# Fitting an antibody to biotin carboxyl carrier protein

Exposed methionine, valine and proline side chains sit among glutamates and lysines at this site on the biotin carboxyl carrier protein of gammaproteobacterial acetyl-CoA carboxylase. The chemical problem is to cover the greasy parts of these strands and loops without stranding the neighbouring charges and backbone groups away from water.

Target sequence: MDIKKINRLIKLVKKTKITELEISNKDESIRINYLNNKYLTNNLNYNLYNKKNTEYKKEKKTKELTGHKIRSPMVGTFYITPNPTSKPFITIGQKINIGDTLCIIEAMKIMNHIESDKSGIIKSILIKNGQPVEFNEPLIIIE

Starting antibody Fv: VH: QVQLVQSGAEVKKPGASVKVSCKAFGYTFTDFSYHWVRQAPGQGLEWVGWINAYRGIANYAQKFQGRVTMTRDTSISTAYMELSRLRSDDTAVYYCARRTYSSNALGIWGQGTMVTVSS VL: DIQMTQSPSSVSASVGDRVTIACRASESINNRLNWYQQRPGKAPQLLIYAADKLQSGVPSRFSGSGSGTDFTLTINSLQPEDFATYYCQQTKQYPFTFGGGTKLEIK

Predicted starting complex, target first:
Amino acid sequence: MDIKKINRLIKLVKKTKITELEISNKDESIRINYLNNKYLTNNLNYNLYNKKNTEYKKEKKTKELTGHKIRSPMVGTFYITPNPTSKPFITIGQKINIGDTLCIIEAMKIMNHIESDKSGIIKSILIKNGQPVEFNEPLIIIE
Amino acid sequence: QVQLVQSGAEVKKPGASVKVSCKAFGYTFTDFSYHWVRQAPGQGLEWVGWINAYRGIANYAQKFQGRVTMTRDTSISTAYMELSRLRSDDTAVYYCARRTYSSNALGIWGQGTMVTVSS
Amino acid sequence: DIQMTQSPSSVSASVGDRVTIACRASESINNRLNWYQQRPGKAPQLLIYAADKLQSGVPSRFSGSGSGTDFTLTINSLQPEDFATYYCQQTKQYPFTFGGGTKLEIK
């Protein structure tokens, strides 16, 4: 199983709204869970969704974030620019339409362009350029 | 076997430079970023920085800015850390490490490279 | 930078004992807290990630808890191989900072 196939599977899960996809062979298993974690049993197991539920339930006593949250679909590195010398995709106060690119999450040499699923105004950018992110981590707030 | 194998121990004088290598086995090198962590004798762990193997972009802890350079050679699946203008307090074991698939936690560690800086 | 404070710096215990080790972050790190075990002369090994999740191959006598700023590693029924130094680490943001370590010694 190679990285290109993994990338296609991630994109498929995101587009089809499948709640769980698991592909396995003798040597490895890849599990992508969009809503719930049912299983962790082999050498290579990705659970992209259940970290969200754990984080929400373990929420610390901090100021509550309001508005629509754009979340990371995977573990990786956050980039607000397409390259180091480019202008950021977004700035606070910018009007955003559905489908606009907001940031990139880079993992396993896959450059996931994160597109907005809502129209609105950029209220907050929660992650600094080049910083790590975990599955389901809030990245951007749109109002 | 997934593993990281580091270069051997180094003895250096103050003011010199050292370059430690970290070779990846058993997986695609460019799929991950590589972190460098050091440990002075009898002391705790200190994060030095990391390099993205695919892009070749590095980020360093402020303490090491200007003295550390992290590079890689993708053709031989190897990451490097070079530390310049060595001081006696740079004496430490230097580890390379890689994250797990499921988190940014450091799940794979090299065996460590002892760097001794003495007069 | 996020500072990580571990306590105690050392603990003496017997095989079969239950031990807890505390780790505190200088600001909230959500659940981005990892625990490592380091045996003398060896590289660190990951035990716990995301505060409470066991790394593959780690015995179930190890457990983690906490969120925000306060975290605990618990070792139930200590075994001879558990006498080592334990480090917490935050991975919320760079630089990835470690606690000062807790040395677990045989009484």

All structures here are computed, and each effect reflects a model's assessment of the interface rather than a measurement. Binder residues carry H: or L: for the heavy or light chain, while target residues have no prefix. Numbering is sequential along each chain and follows no antibody scheme. Each round mutates the incumbent, the best design up to that point.

## Round 1: H:N104->W

H:N104 lies in CDR-H3, and its contacts are unknown because the starting antibody cannot be placed reliably on the target. With tryptophan, predicted binding is stronger, and the mutant becomes the incumbent.

H:W104 rests against V75, G76, P132 and E134. It hydrogen-bonds to the backbone of V133, and its own backbone bonds to E134. The indole probably suits this patch because it offers both a broad nonpolar face and a hydrogen-bond donor.

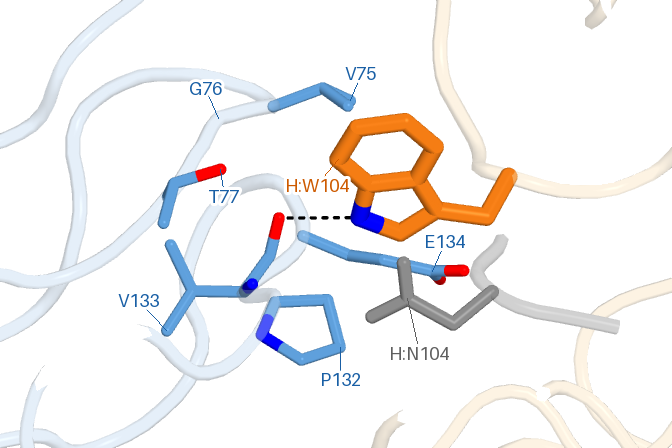
H:N104->W beside V75, G76, P132, V133 and E134, with the old side chain gray, the new one orange and target residues blue. Throughout, dashed lines are the polar contacts of just the one model drawn; the description keeps to bonds found in a majority of the models.

## Round 2: H:N52->M

In CDR-H2, H:N52 lies against M108 and hydrogen-bonds to its backbone. Predicted affinity falls when methionine takes its place.

H:M52 touches E106 in a shifted pose. Also lost are the contacts of H:S33 with M108 and H:R55 with M111, and the bond from L:Y94 to T77. Methionine cannot reproduce the amide's hydrogen bond, which likely helps hold the two loops in register.

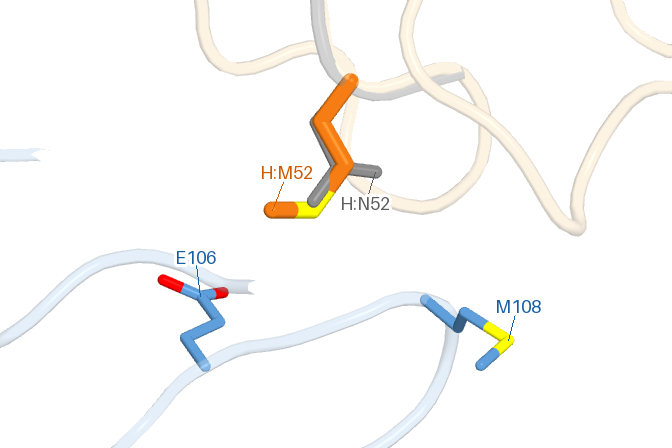
H:N52->M with E106 and M108, the old binder superposed on the new pose.

## Round 3: L:S56->Q

L:S56, in CDR-L2, has no persistent contact with the target. Glutamine leaves predicted binding about the same, so the incumbent stays. Although the pose moves, the longer side chain finds no lasting partner either.

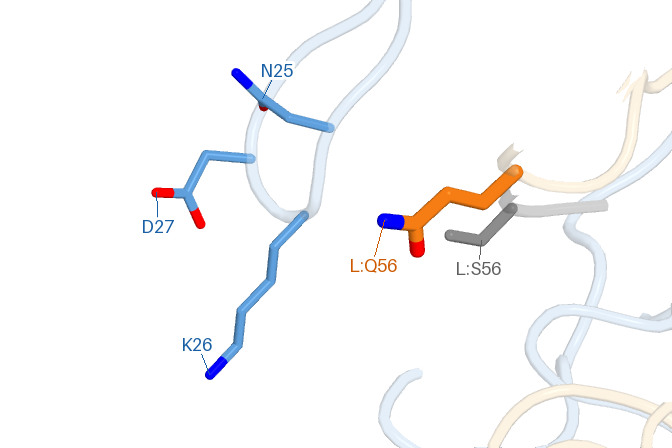
L:S56->Q with target residues N25, K26 and D27.

## Round 4: H:W104->I

Isoleucine replaces the indole that covers V75, G76, P132 and E134 and bonds to V133. This mutant underperforms the incumbent in silico.

H:I104 still touches V75, P132 and E134 and keeps the backbone bond to E134, but loses G76 and V133. As the pose adjusts, H:S33 and H:N52 release M108, while H:D31 meets it, H:N52 bonds to E106 and H:S103 bonds to E134. Hydrophobicity alone seems insufficient at H:104, where the ring's breadth and donor may both count.

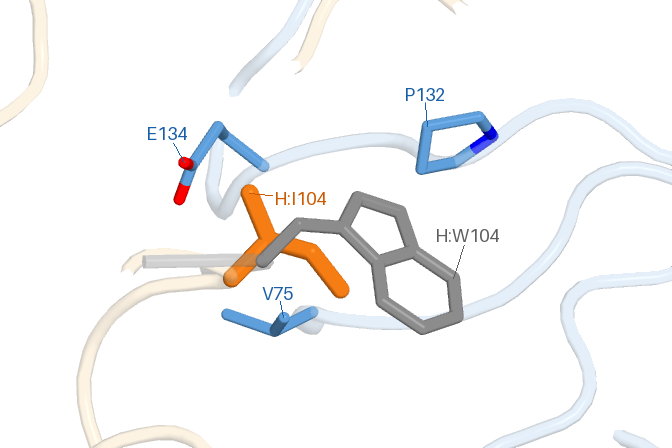
H:W104->I with V75, P132 and E134, the old binder overlaid on the new pose.

## Round 5: L:Y49->F/L:D52->S/L:Y94->H

Framework residue L:Y49 and CDR-L2 residue L:D52 make no regular target contact. L:Y94, in CDR-L3, lies on Q131 and P132, bonding to T77 and, through its backbone, to Q131. Together the mutations are expected to reduce affinity.

L:H94 keeps everything but the T77 bond, and the other two remain unengaged. In the heavy chain, H:S33 and H:N52 lose M108, while H:Y101 picks up E28. With changes so dispersed, no single mutation can take the blame.

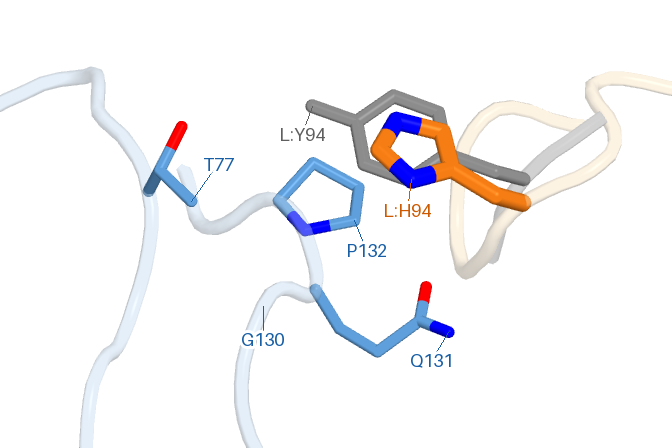
L:Y94->H among T77, G130, Q131 and P132.

## Round 6: H:R55->M/H:R98->K/L:D52->A

H:R55 of CDR-H2 forms a salt bridge with E106 and touches M111, whereas H:R98 of CDR-H3 and L:D52 have no stable target partner. Predicted binding is weaker for the triple mutant.

H:M55 reaches E106 but has no charge to pair with it, and H:S33 leaves M108. The other two positions gain no contacts. The missing salt bridge is a plausible cause, though this round does not isolate it.

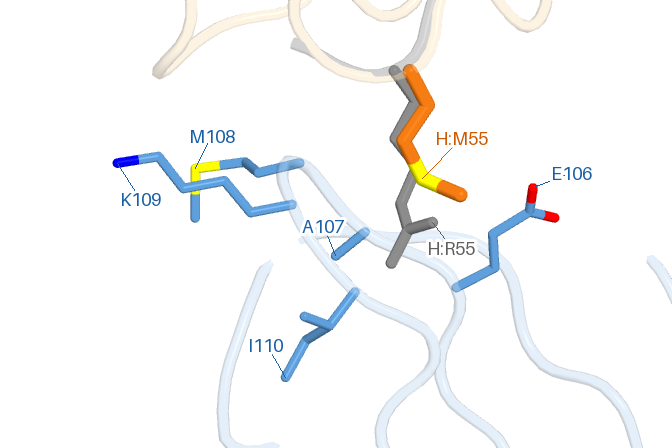
H:R55->M beside the stretch from E106 to I110, the old binder placed on the new pose.

## Round 7: H:Y54->L

The CDR-H2 tyrosine H:Y54 leans on M108 and K109. With leucine, predicted affinity falls, and the model no longer settles on a dependable complex. There are thus no new contacts to interpret, but a flat ring may support those long, flexible side chains better than a shorter, branched group.

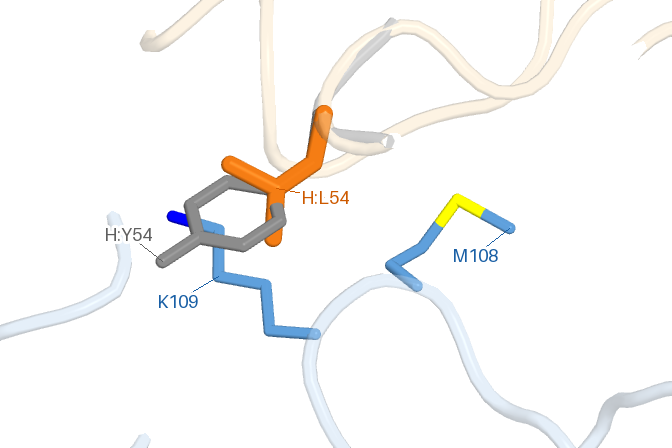
H:Y54->L with M108 and K109, the variant superposed on the earlier design's pose.

## Round 8: L:S56->E

This mutation puts a negative charge on L:S56, which does not engage the target. Predicted affinity is essentially unchanged, and serine is retained. The pose shifts, but the glutamate forms no consistent salt bridge or other contact.

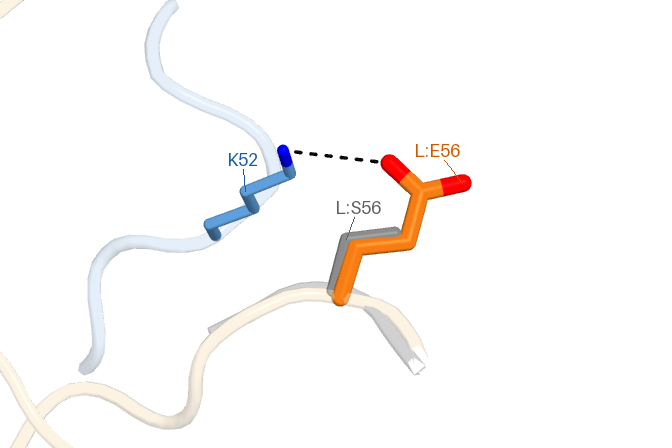
L:S56->E with target residue K52, the old binder overlaid on the new pose.

## Round 9: H:A53->V

H:A53 sits between two CDR-H2 residues that touch M108, yet has no sustained contact itself. Valine is expected to enhance affinity, and it joins H:W104 in the incumbent.

H:V53 only grazes M108, and H:S33 loses that residue as the pose moves. These contacts do not really explain the gain. One possibility is that the branched side chain favors a useful loop conformation.

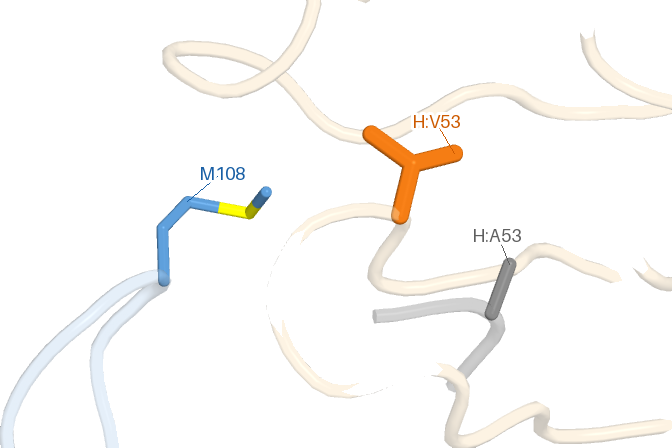
H:A53->V next to M108.

## Round 10: H:N52->G/H:S103->A/L:S56->A

H:N52 holds M108 by packing and by a bond to its backbone, H:S103 in CDR-H3 touches E134, and L:S56 is free of the target. Predicted binding is far weaker after these mutations, and no trustworthy pose emerges.

Removal of the H:N52 amide is a reasonable suspect given round 2, and glycine may also loosen CDR-H2. The accompanying mutations could contribute as well.

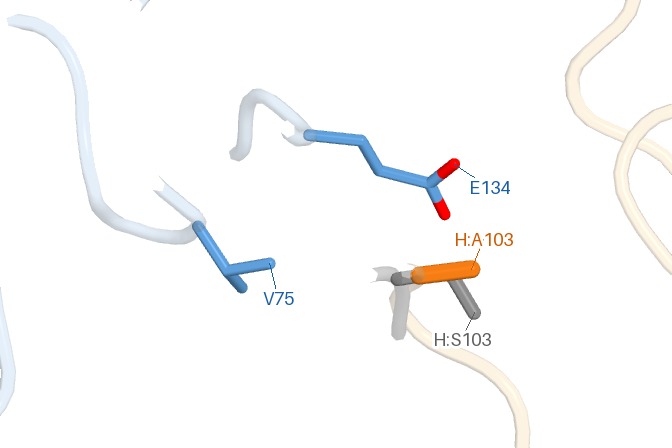
H:S103->A with V75 and E134, the variant placed on the earlier design's pose.

## Round 11: L:S56->L

L:S56, still without a target partner, now becomes hydrophobic. The mutant performs on a par with the incumbent in silico and is not carried forward. Leucine stays unengaged in a shifted pose, which suggests that this position is too peripheral for its chemistry to matter much.

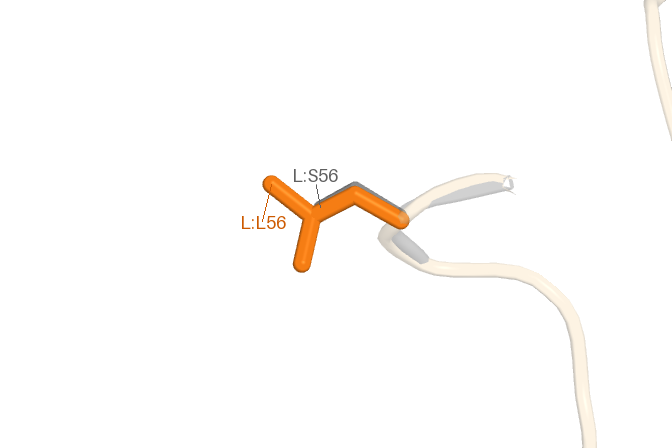
L:S56->L, the old binder superposed on the new pose, with no target residue near enough to draw.

## Round 12: H:R99->Y/H:Y101->I/L:D52->F

In CDR-H3, H:R99 rests on V75 and H:Y101 just brushes it, while L:D52 has no lasting contact. Predicted affinity falls sharply with this combination.

The antibody can no longer be positioned with confidence. Two mutations in CDR-H3 might distort the loop that presents H:W104, but the three effects cannot be separated.

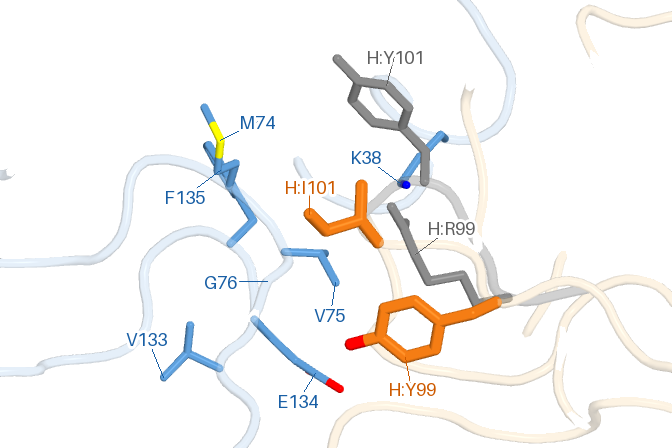
H:R99->Y/H:Y101->I with V75, G76, E134 and F135, the variant overlaid on the earlier design's pose.

## Round 13: H:S102->Y/H:S103->G/L:Y94->W

H:S102 of CDR-H3 shares a backbone-to-backbone hydrogen bond with F135, and H:S103 touches E134. L:Y94 covers Q131 and P132, with bonds to T77 and Q131. This mutant outperforms the incumbent in silico, so all three mutations are kept.

In the adjusted pose, H:Y102 retains the backbone bond and adds packing against F135, while H:G103 only skims V75 and E134. L:W94 preserves the Q131 and P132 interactions without the T77 bond, so that bond appears dispensable here. Extra aromatic surface and a more pliable turn could each help, but the credit belongs to the set.

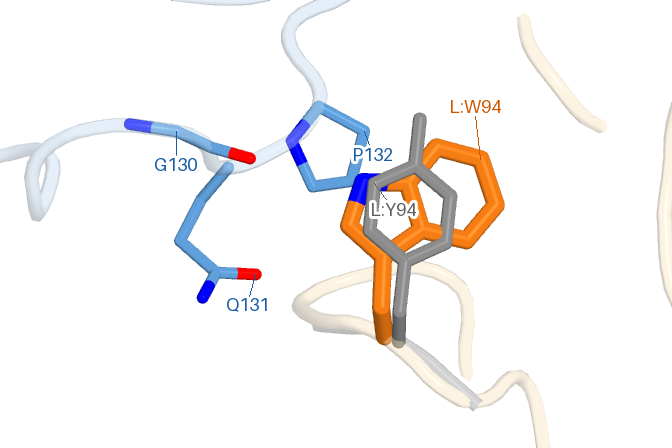
L:Y94->W with G130, Q131 and P132, the old binder placed on the new pose.

## Round 14: H:R55->V

In the incumbent, H:R55 pairs with E106 and hydrogen-bonds to the M108 backbone. Shortening it to valine is expected to reduce affinity.

H:V55 makes only glancing contact with M108, the pose moves, and H:W104 loses its packing against E134. This single mutation supports the suspicion from round 6 that the position benefits from arginine's charge and reach.

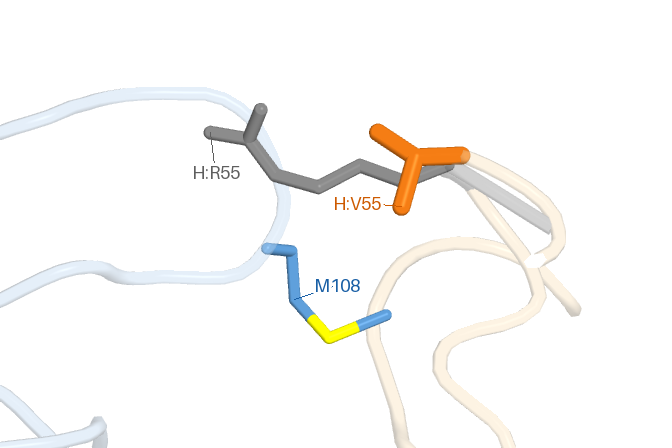
H:R55->V beside M108, the old binder superposed on the new pose.

## Round 15: H:R99->I

H:R99, which lies against V75, is now mutated alone. With isoleucine, predicted binding is weaker.

H:I99 leaves V75 and lightly touches M108. In the rearranged complex, H:T30 bonds to K109, and both H:S33 and H:W104 meet M108, but H:Y102 loses its bond and packing with F135. Arginine may therefore help keep CDR-H3 aligned with F135, a role that the added contacts apparently cannot replace.

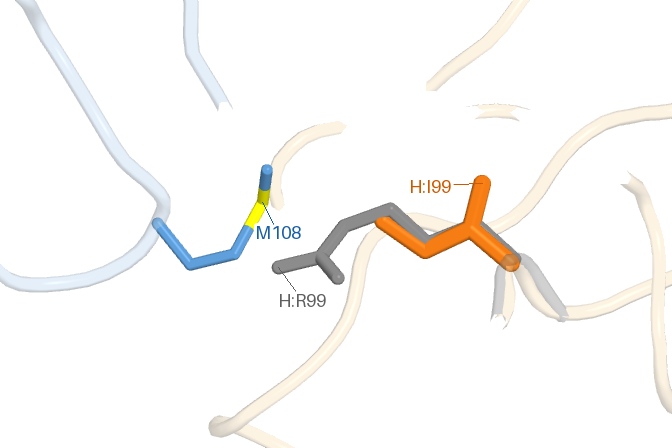
H:R99->I with M108, the old binder overlaid on the new pose.

## Round 16: H:G103->N

H:G103 sits between two aromatic residues, in marginal contact with V75 and E134. The asparagine mutant underperforms in silico, and glycine stays.

H:N103 packs against E134, and the pose shifts. Closer contact brings no predicted benefit, perhaps because glycine's small size or backbone freedom lets the flanking rings seat better.

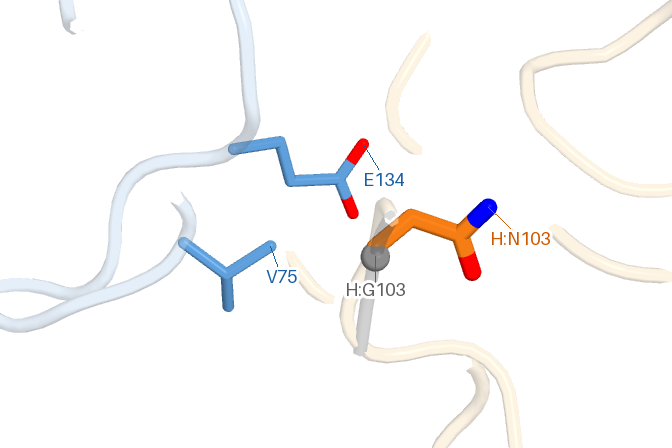
H:G103->N with V75 and E134, the old binder placed on the new pose.

## The final design and what the target asks of it

The best design overall comes from round 13 and carries H:A53->V/H:S102->Y/H:S103->G/H:N104->W/L:Y94->W. Its predicted binding is far stronger than that of the starting antibody, although the modelled interface is only moderately confident.

Final sequence: VH: QVQLVQSGAEVKKPGASVKVSCKAFGYTFTDFSYHWVRQAPGQGLEWVGWINVYRGIANYAQKFQGRVTMTRDTSISTAYMELSRLRSDDTAVYYCARRTYYGWALGIWGQGTMVTVSS VL: DIQMTQSPSSVSASVGDRVTIACRASESINNRLNWYQQRPGKAPQLLIYAADKLQSGVPSRFSGSGSGTDFTLTINSLQPEDFATYYCQQTKQWPFTFGGGTKLEIK

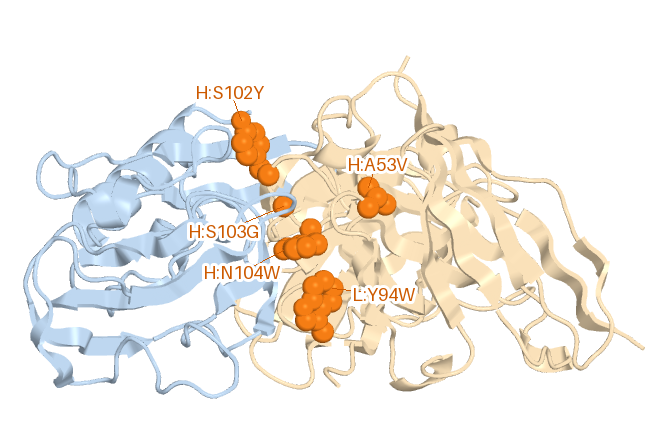
The whole final complex, with the target pale blue, the binder pale orange and side chains that differ from the start as orange spheres.

The predictions favor aromatic cover for the patch formed by V75, G76 and Q131 to F135. The clearest case is tryptophan at H:104, which combines broad packing with a bond to the V133 backbone. H:Y102 on F135 and L:W94 on Q131 and P132 are supported only as a set with H:G103, where glycine is preferred to asparagine. H:R99 on V75 and L:F96 on P132 complete the packing, and L:R32 forms salt bridges with E134 and E137, though these two light-chain residues are untested.

Along E106 to K109, the predictions favor a CDR-H2 with specific polar partners: asparagine at H:52 for the M108 backbone and arginine at H:55 for E106. Between them, valine is preferred to alanine at H:53, and a tyrosine at H:54 covers M108 and K109. H:D31, also untested, pairs with the charge of K109.

The mutations to avoid, on this computed evidence, are those that put aliphatic side chains in place of the interface's amide, arginines or aromatic rings. Polar, charged and greasy replacements at L:56 all make little difference. The site appears to reward covering its nonpolar surface while also satisfying the backbone groups and charges beside it.